The target is a winged helix family transcriptional regulator from Burkholderiales.

Target sequence: MTDGALKVDFENQRVTVDGRPVDLTPLEWRVVERLAHESGRAVARSEIAQLIGGDAGAASDNAVAVHLYNLRRKLGRHAIETIRGRGFRIRL

Starting antibody Fv, with each chain numbered sequentially: VH: EVQLVQSGAEVKKPGESLKISCKGSGYSFSKYYIGWVRQMPGKGLEWMGIINPDTSYTRYSPSFQGQVTISADKSITTAYLQWSSLKASDTAMYYCARVLFTDFSMLFELWGQGTLVTVSS VL: DIVMTQTPLSSPVTLGQPASISCRSSQSLLLQDNVYSLSWLQQRPGQPPRLLIYEASNRASGVPDRFSGSGAGTDFTLKISRVEAEDVGVYYCMQTGDLPITFGGGTKVEIK

Structure prediction before any mutation:
């Protein structure tokens, strides 16, 4: 299944899918921003875990998985790839 | 020893309120979502919703939105399913399940024993 | 909503013989790298559902190897290689890739 066209606007902190704005929480935006900055390359799971956990320390594996599930629901089932042994990559 | 233990069977009349419980033990309760599933007599399974017990964030099936309340109290490792006014059509078996999120999807990996709710005049 | 359709409705099987249950989804359940958001549940008479298979082909902990799952896209199969008396019950497929989560209508396995 092919997802709609996903576009990331860093300046306005906005994401669109097929031209429609997607509502992201501030934390969801930070995750997308980090993935999009490395477009085409994987971002390590540990880095995403630290991002999600913030000052409290690295988020658990389950918390990372929940965030990925929620982002895929908003951005498209195939928008974020799991790269085994490497981390996660956004498909732009 | 990881288990979900649900409250006992209930016999109620239409219009009464009810709150049934699902207590998790043997694991870090707040780190897993809890899902609720209805099974009407002689019928299949219906997803009602899921809750993050750590934050109380909840997602309902459209069929159950506004019909029930899902809640949790992580201090006593318990999730709840609640009706403000029961109907005869609420007669069913209700299951809770521990939800594990993978990098791809979610799994209903561990199930409670069920709570039979009977609503009759 | 993703509609899940199971066949057959009932599968009477002689003890020791195989059983095969089909599940079809109205949309592809593909997630990534041949991982599918399809689970199989077993519900023995009078008991809660039990997870048997997740992500189409992975056995859950404690599930005997006579249970296997296969399939791709929209078509999935649960096989029991040699049916035992304890395998009597209703089997459900379940998709968790989209909300709302949806189940197949169930397949009753019984000993004839």
């Amino acid at each position: 299944m092919t997802d709609g066209a996903l576009k990331v606007d860093f300046e306005n902190q906005r994401v669109t899918v097929d031209g429609r704005p997607v509502d992201l929480t501030p934390l969801e935006w930070r995750v997308v921003e980090r993935l999009a900055h490395e477009s085409g390359r994987a971002v390590a799971r540990s880095e995403i875990a630290q991002l999600i956990g913030g000052d409290a320390g690295a988020a658990s594996d389950n918390a990372v998985a929940v965030h990925l599930y929620n982002l895929r629901r908003k951005l498209g089932r195939h928008a974020i790839e799991t790269i085994r042994g490497r981390g996660f990559r956004i498909r732009l | 020893e990881v288990q979900l233990v649900q409250s006992g069977a209930e016999v109620k009349k239409p219009g009464e309120s009810l709150k049934i419980s699902c207590k998790g033990s043997g694991y870090s309760f707040s780190k897993y979502y809890i899902g609720w599933v209805r099974q009407m007599p002689g019928k299949g399974l219906e997803w009602m919703g899921i809750i993050n017990p750590d934050t109380s964030y909840t997602r309902y099936s459209p069929s159950f939105q506004g019909q029930v309340t899902i809640s949790a109290d992580k201090s006593i490792t318990t999730a709840y399913l609640q009706w403000s006014s029961l109907k005869a059509s609420d007669t069913a078996m209700y299951y809770c399940a521990r939800v594990l999120f993978t990098d791809f999807s979610m799994l209903f990996e561990l199930w409670g024993q069920g709570t039979l709710v009977t609503v009759s005049s | 909503d993703i509609v899940m359709t199971q066949t057959p409705l009932s599968s009477p099987v002689t003890l020791g013989q195989p059983a095969s249950i089909s599940c079809r989804s109205s949309q592809s359940l593909l997630l990534q790298d041949n991982v599918y958001s399809l689970s199989w549940l077993q519900q023995r008479p009078g008991q809660p559902p039990r997870l048997l298979i997740y992500e189409a082909s992975n056995r859950a902990s404690g599930v005997p190897d006579r249970f296997s799952g296969s399939g791709a896209g929209t078509d999935f199969t649960l096989k029991i290689s040699r049916v035992e008396a304890e395998d009597v019950g209703v089997y459900y497929c379940m998709q968790t890739g989209d909300l709302p989560i949806t189940f197949g209508g169930g397949t009753k396995v019984e000993i004839k």

All structures and shifts in binding described here come from computation, and none has been measured.

What happens with F to V at position H:101 and L to D at position L:99, where H: and L: mark the antibody's heavy and light chains?

Result: Predicted binding is weaker. In CDR-H3, H:F101 rests against the target's A65, V66 and Y69 (target residues carry no prefix) and has a backbone hydrogen bond with N62, while L:L99 lies against R73. The variant cannot be placed reliably. Lost hydrophobic contact is a plausible cause, but neither edit can be singled out.

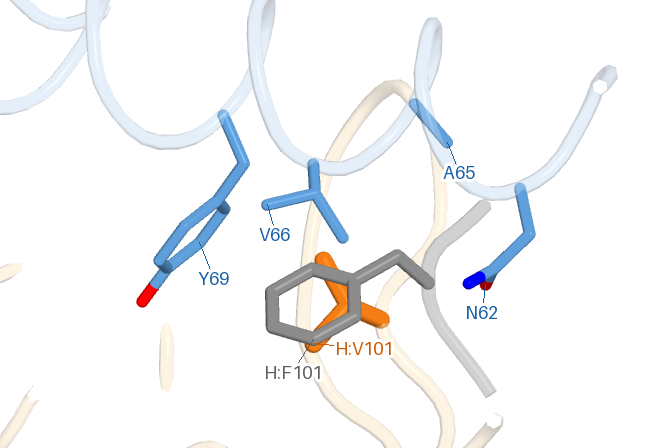
F to V at position H:101 near target N62, A65, V66 and Y69, with the old side chain gray, the new one orange and target residues blue. Throughout, dashed lines are the polar contacts of just the one model drawn; the discussion ignores those that don't recur across predictions.

How does Q to S at position L:32, in CDR-L1, compare with the starting design?

Result: This edit is expected to hurt badly. L:Q32 sits against E81 and T82 and hydrogen-bonds to the T82 backbone. With serine, no dependable binding arrangement emerges. Serine is also polar, but is probably too short to reach the same partners.

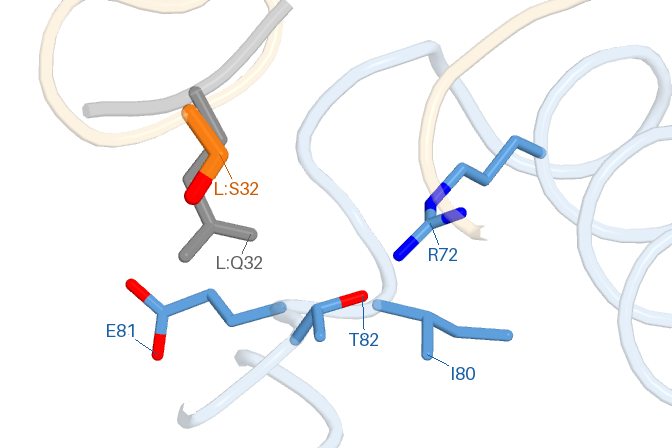
Q to S at position L:32, with target R72, I80, E81 and T82.

What about pairing L to G at position L:31 with G to Y at position L:97?

Result: Predicted binding is stronger, and this variant replaces the start as the reference, the best design so far. Glycine gives up the contact L:L31 had with R77 and its backbone hydrogen bond with H78. In CDR-L3, where L:G97 only grazed the target, tyrosine lies against R77 and forms a backbone hydrogen bond with it. CDR-H3 also shifts, gaining contacts with N62, L68 and R72 while losing its packing against T82 and a backbone bond with R72. The new ring may drive the gain, though the pair does not isolate it.

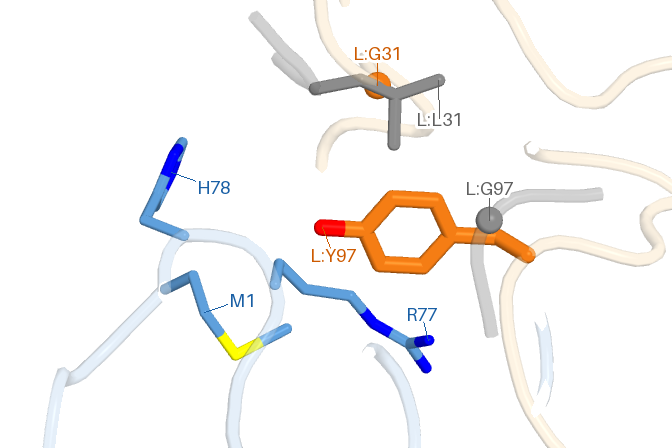
G to Y at position L:97 and L to G at position L:31, with target R77 and H78.

How does this reference respond to Y to W at position H:33 together with Q to M at position L:32?

Result: Predicted binding is much weaker. In the reference, H:Y33 touches V66, and L:Q32 hydrogen-bonds to the backbone of R77, I80 and T82. Methionine lacks the amide for those bonds, and tryptophan might crowd V66. Either could matter, and the variant's modelled placement is too uncertain to decide.

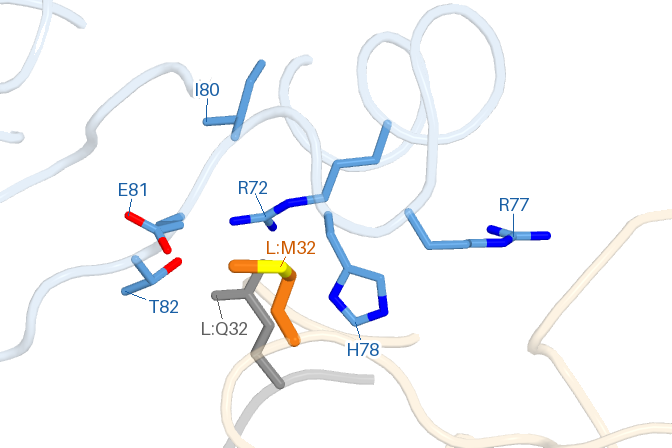
Q to M at position L:32, among target residues including R77, I80, E81 and T82.

What does Y to D at position H:57, in CDR-H2, do?

Result: The edit is expected to help, and it joins the reference. Tyrosine only brushes K74 and aspartate holds no lasting contact, so the contacts do not explain the gain. A negative charge may simply suit the neighbourhood of R73 and K74, especially as H:R59 puts a positive charge close to R73.

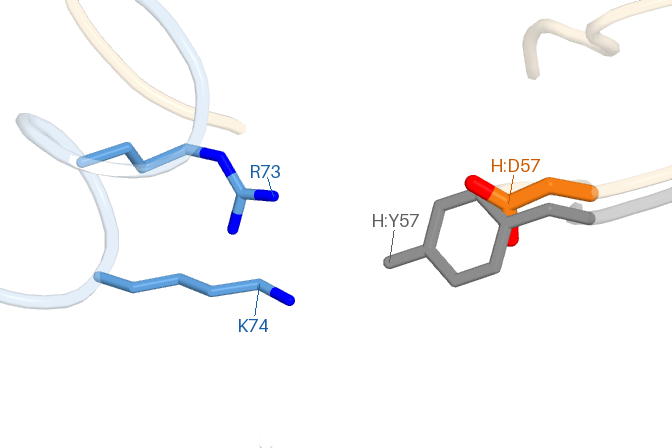
Y to D at position H:57, with target R73 and K74.

What follows from T to D at position L:96?

Result: Binding is predicted to weaken, so threonine stays. Both residues make a backbone hydrogen bond with Y69. The variant even adds a backbone bond between H:D103 and R72 and a salt bridge between L:D33 and R84, leaving the loss unexplained by contacts. One possibility is the cost of partly shielding a charged group from water.

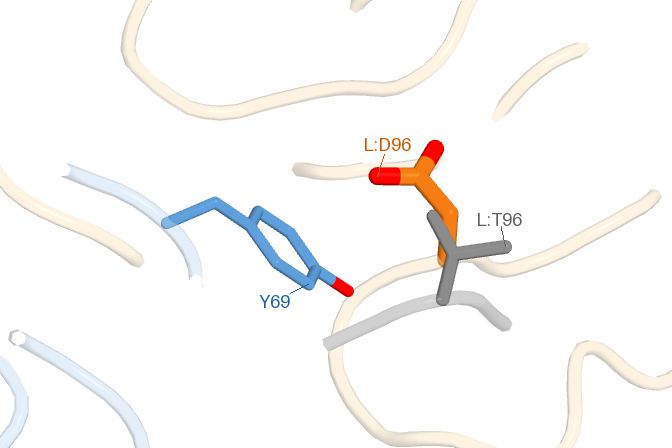
T to D at position L:96, beside target Y69.

How does the design fare with D to Y at position L:33?

Result: Predicted binding is about the same, and the reference stands. Aspartate has no stable partner, whereas tyrosine leans on T82 and R84 and hydrogen-bonds to the T82 backbone. H:D103, H:F104 and L:Q32 gain contacts too. A busier interface is therefore no guarantee of stronger predicted binding.

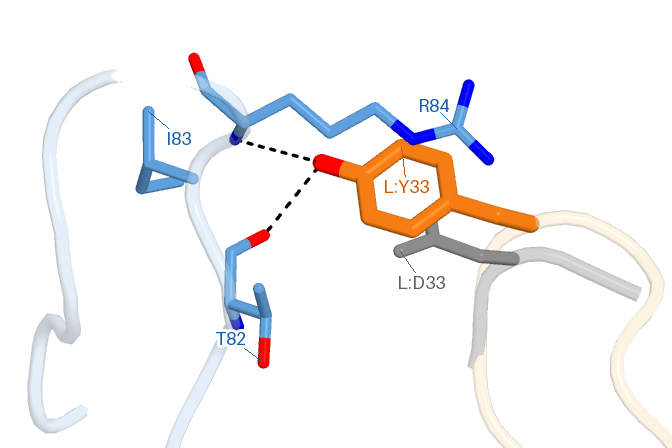
D to Y at position L:33, with target T82, I83 and R84.

What is the effect of Q to E at position L:32?

Result: Little change in binding is expected, and glutamine is kept. Its hydrogen bonds to the I80 and T82 backbone give way to glutamate's hydrogen bond with H78, salt bridge with R91 and contact with R72 and E81. H:F104 meanwhile loses touch with R72. A polar side chain of the same length can apparently find compensating partners.

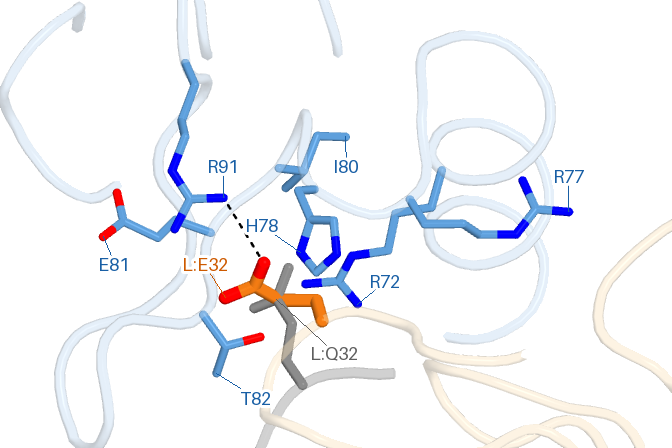
Q to E at position L:32, among target residues including R72, H78, E81, T82 and R91.

What if the edit is Y to A at position L:97?

Result: It is expected to hurt, and is dropped. Tyrosine both lies against R77 and hydrogen-bonds with it, while alanine scarcely reaches R77 or Y69. New backbone bonds from L:S28 and L:L30 to R77 do not appear to compensate. This single edit suggests that the tyrosine side chain itself contributes.

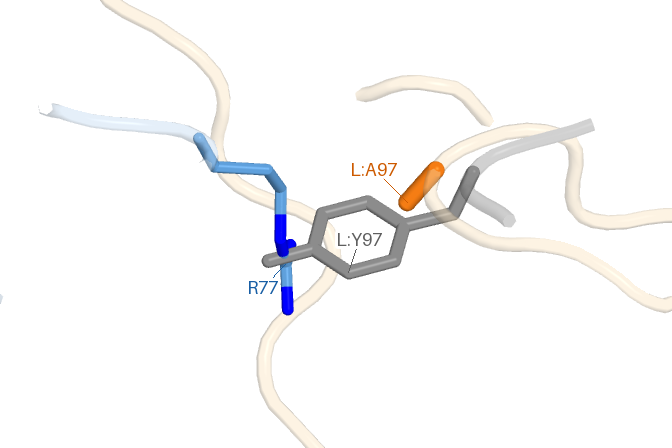
Y to A at position L:97, beside target R77.

And how does Y to W at position L:97 compare?

Result: Predicted binding holds roughly steady, so tyrosine remains. Tryptophan still rests against R77 but lacks tyrosine's hydrogen bonds to it, and L:Q32 gains contact with T82. Aromatic rings pair well with arginine, and that broad contact seems to matter more here than the hydrogen bonds.

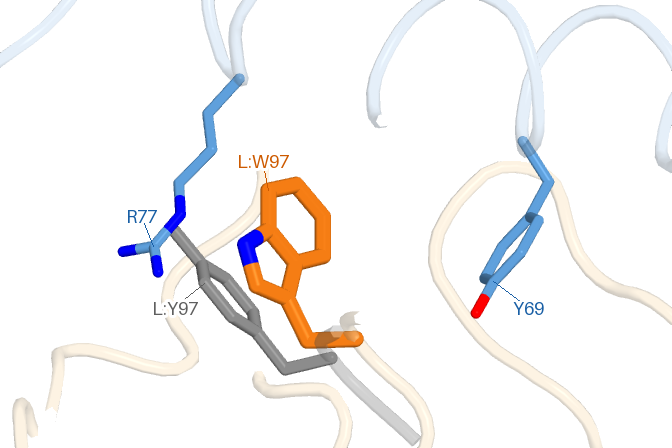
Y to W at position L:97, with target Y69 and R77.

What comes of G to W at position L:31?

Result: Predicted binding is much stronger, making this variant the reference. Where glycine had no consistent contact, tryptophan settles against R72 and R77. H:D103 gains hydrogen bonds with R72 and T82, and H:F104 meets T82 again, although L:T96 loses its backbone bond with Y69. The large, electron-rich ring probably suits the two arginines, and it may also help seat CDR-H3.

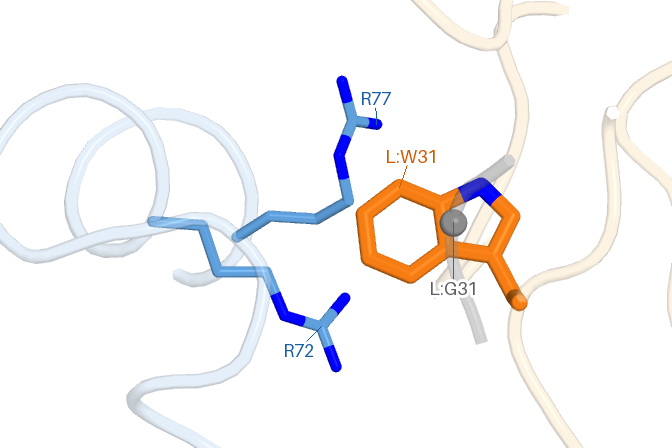
G to W at position L:31, with target R72 and R77.

What happens when D to E at position H:57 accompanies D to R at position H:103?

Result: The pair is expected to hurt greatly, and neither edit is kept. H:D57 only skims N70, but H:D103 forms a salt bridge with R45, touches L68 and has hydrogen bonds with R72 and T82. The variant yields no trustworthy model of the complex. Placing arginine near the positive R45 is the likelier cause, though the edits are not tested separately.

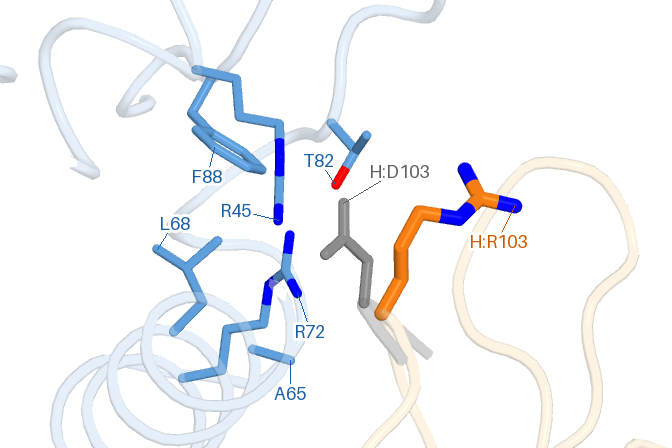
D to R at position H:103, among target residues including R45, L68, R72 and T82.

Where does Y to V at position L:97 leave the design?

Result: Binding is predicted to be far weaker than for the reference. Valine still touches R77 but lacks tyrosine's backbone bond with it. The salt bridge from L:D98 to R77 also disappears, as does the contact of H:Y32 with N62, even as CDR-L1 gains contacts with R77 and Y69. A short, branched hydrophobic side chain seems a poor substitute for a flat ring.

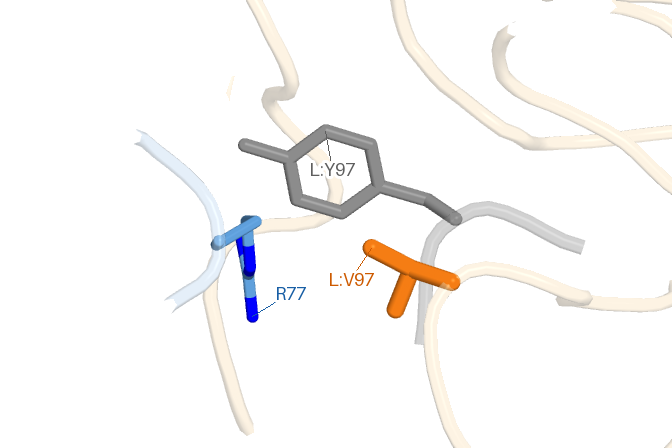
Y to V at position L:97, beside target R77.

How does Y to F at position H:32, in CDR-H1, affect binding?

Result: The prediction is essentially unchanged, and so the reference keeps tyrosine. Both rings sit against N62, which suggests that the hydroxyl group adds little.

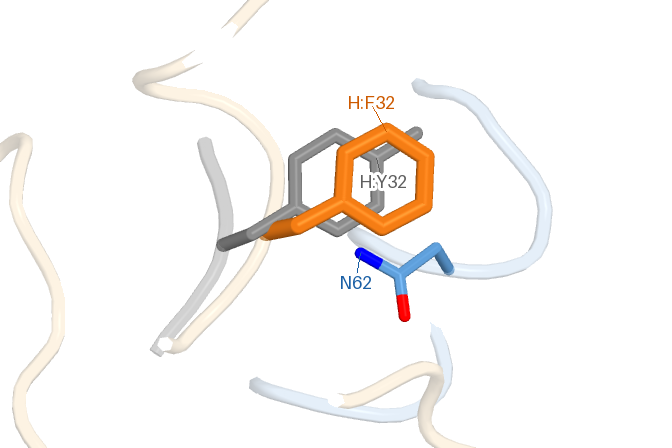
Y to F at position H:32, beside target N62.

What do D to S at position H:57 and D to W at position H:103 do together?

Result: They are expected to hurt severely, and both are discarded. At H:57, a faint contact with N70 gives way to no persistent one. H:W103 keeps the backbone bond with R72 and spreads across R45, D61, V64, A65, L68, T82 and F88, but loses the R45 salt bridge and the T82 hydrogen bond. Bulk probably cannot replace those polar interactions, though losing the charge at H:57 may contribute.

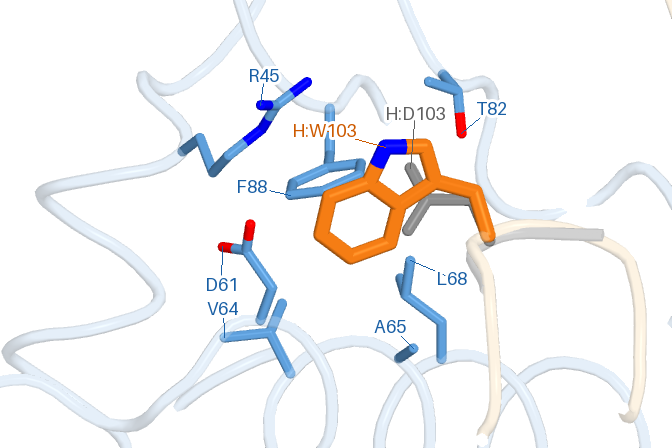
D to W at position H:103, with target R45, D61, V64, A65, L68, T82 and F88.

The best design overall carries Y to D at position H:57, G to Y at position L:97 and, by way of glycine, L to W at position L:31. Its predicted binding is much stronger than that of the start, and its interface is modelled with confidence.

Final sequence: VH: EVQLVQSGAEVKKPGESLKISCKGSGYSFSKYYIGWVRQMPGKGLEWMGIINPDTSDTRYSPSFQGQVTISADKSITTAYLQWSSLKASDTAMYYCARVLFTDFSMLFELWGQGTLVTVSS VL: DIVMTQTPLSSPVTLGQPASISCRSSQSLLWQDNVYSLSWLQQRPGQPPRLLIYEASNRASGVPDRFSGSGAGTDFTLKISRVEAEDVGVYYCMQTYDLPITFGGGTKVEIK

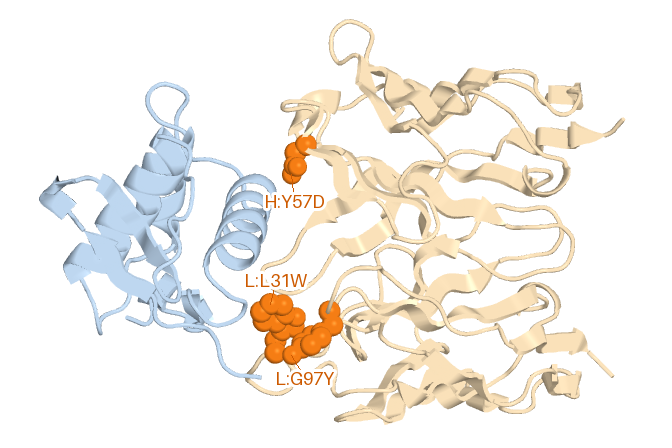
The final complex, with the target pale blue, the binder pale orange and side chains that differ from the start as orange spheres.

The predictions favor aromatic rings against this target's arginines: tryptophan at L:31 for R72 and R77, and tyrosine or tryptophan at L:97 for R77. They also favor a long polar side chain, glutamine or glutamate, at L:32. Aspartate supplies salt bridges from H:103 to R45 and from L:98 to R77, and is preferred to tyrosine at H:57. H:F101 covers the helical surface at A65, V66 and Y69, flanked by H:Y33 and H:M106. Support for H:F101 and H:D103 comes from contacts and paired edits, and for L:D98 from contacts alone.

The predictions argue against serine at L:32, alanine or valine at L:97 and aspartate at L:96. Less certainly, they discourage methionine at L:32, valine at H:101 and arginine or tryptophan at H:103. They favor side chains that match their partners in shape and chemistry over those that merely add contacts.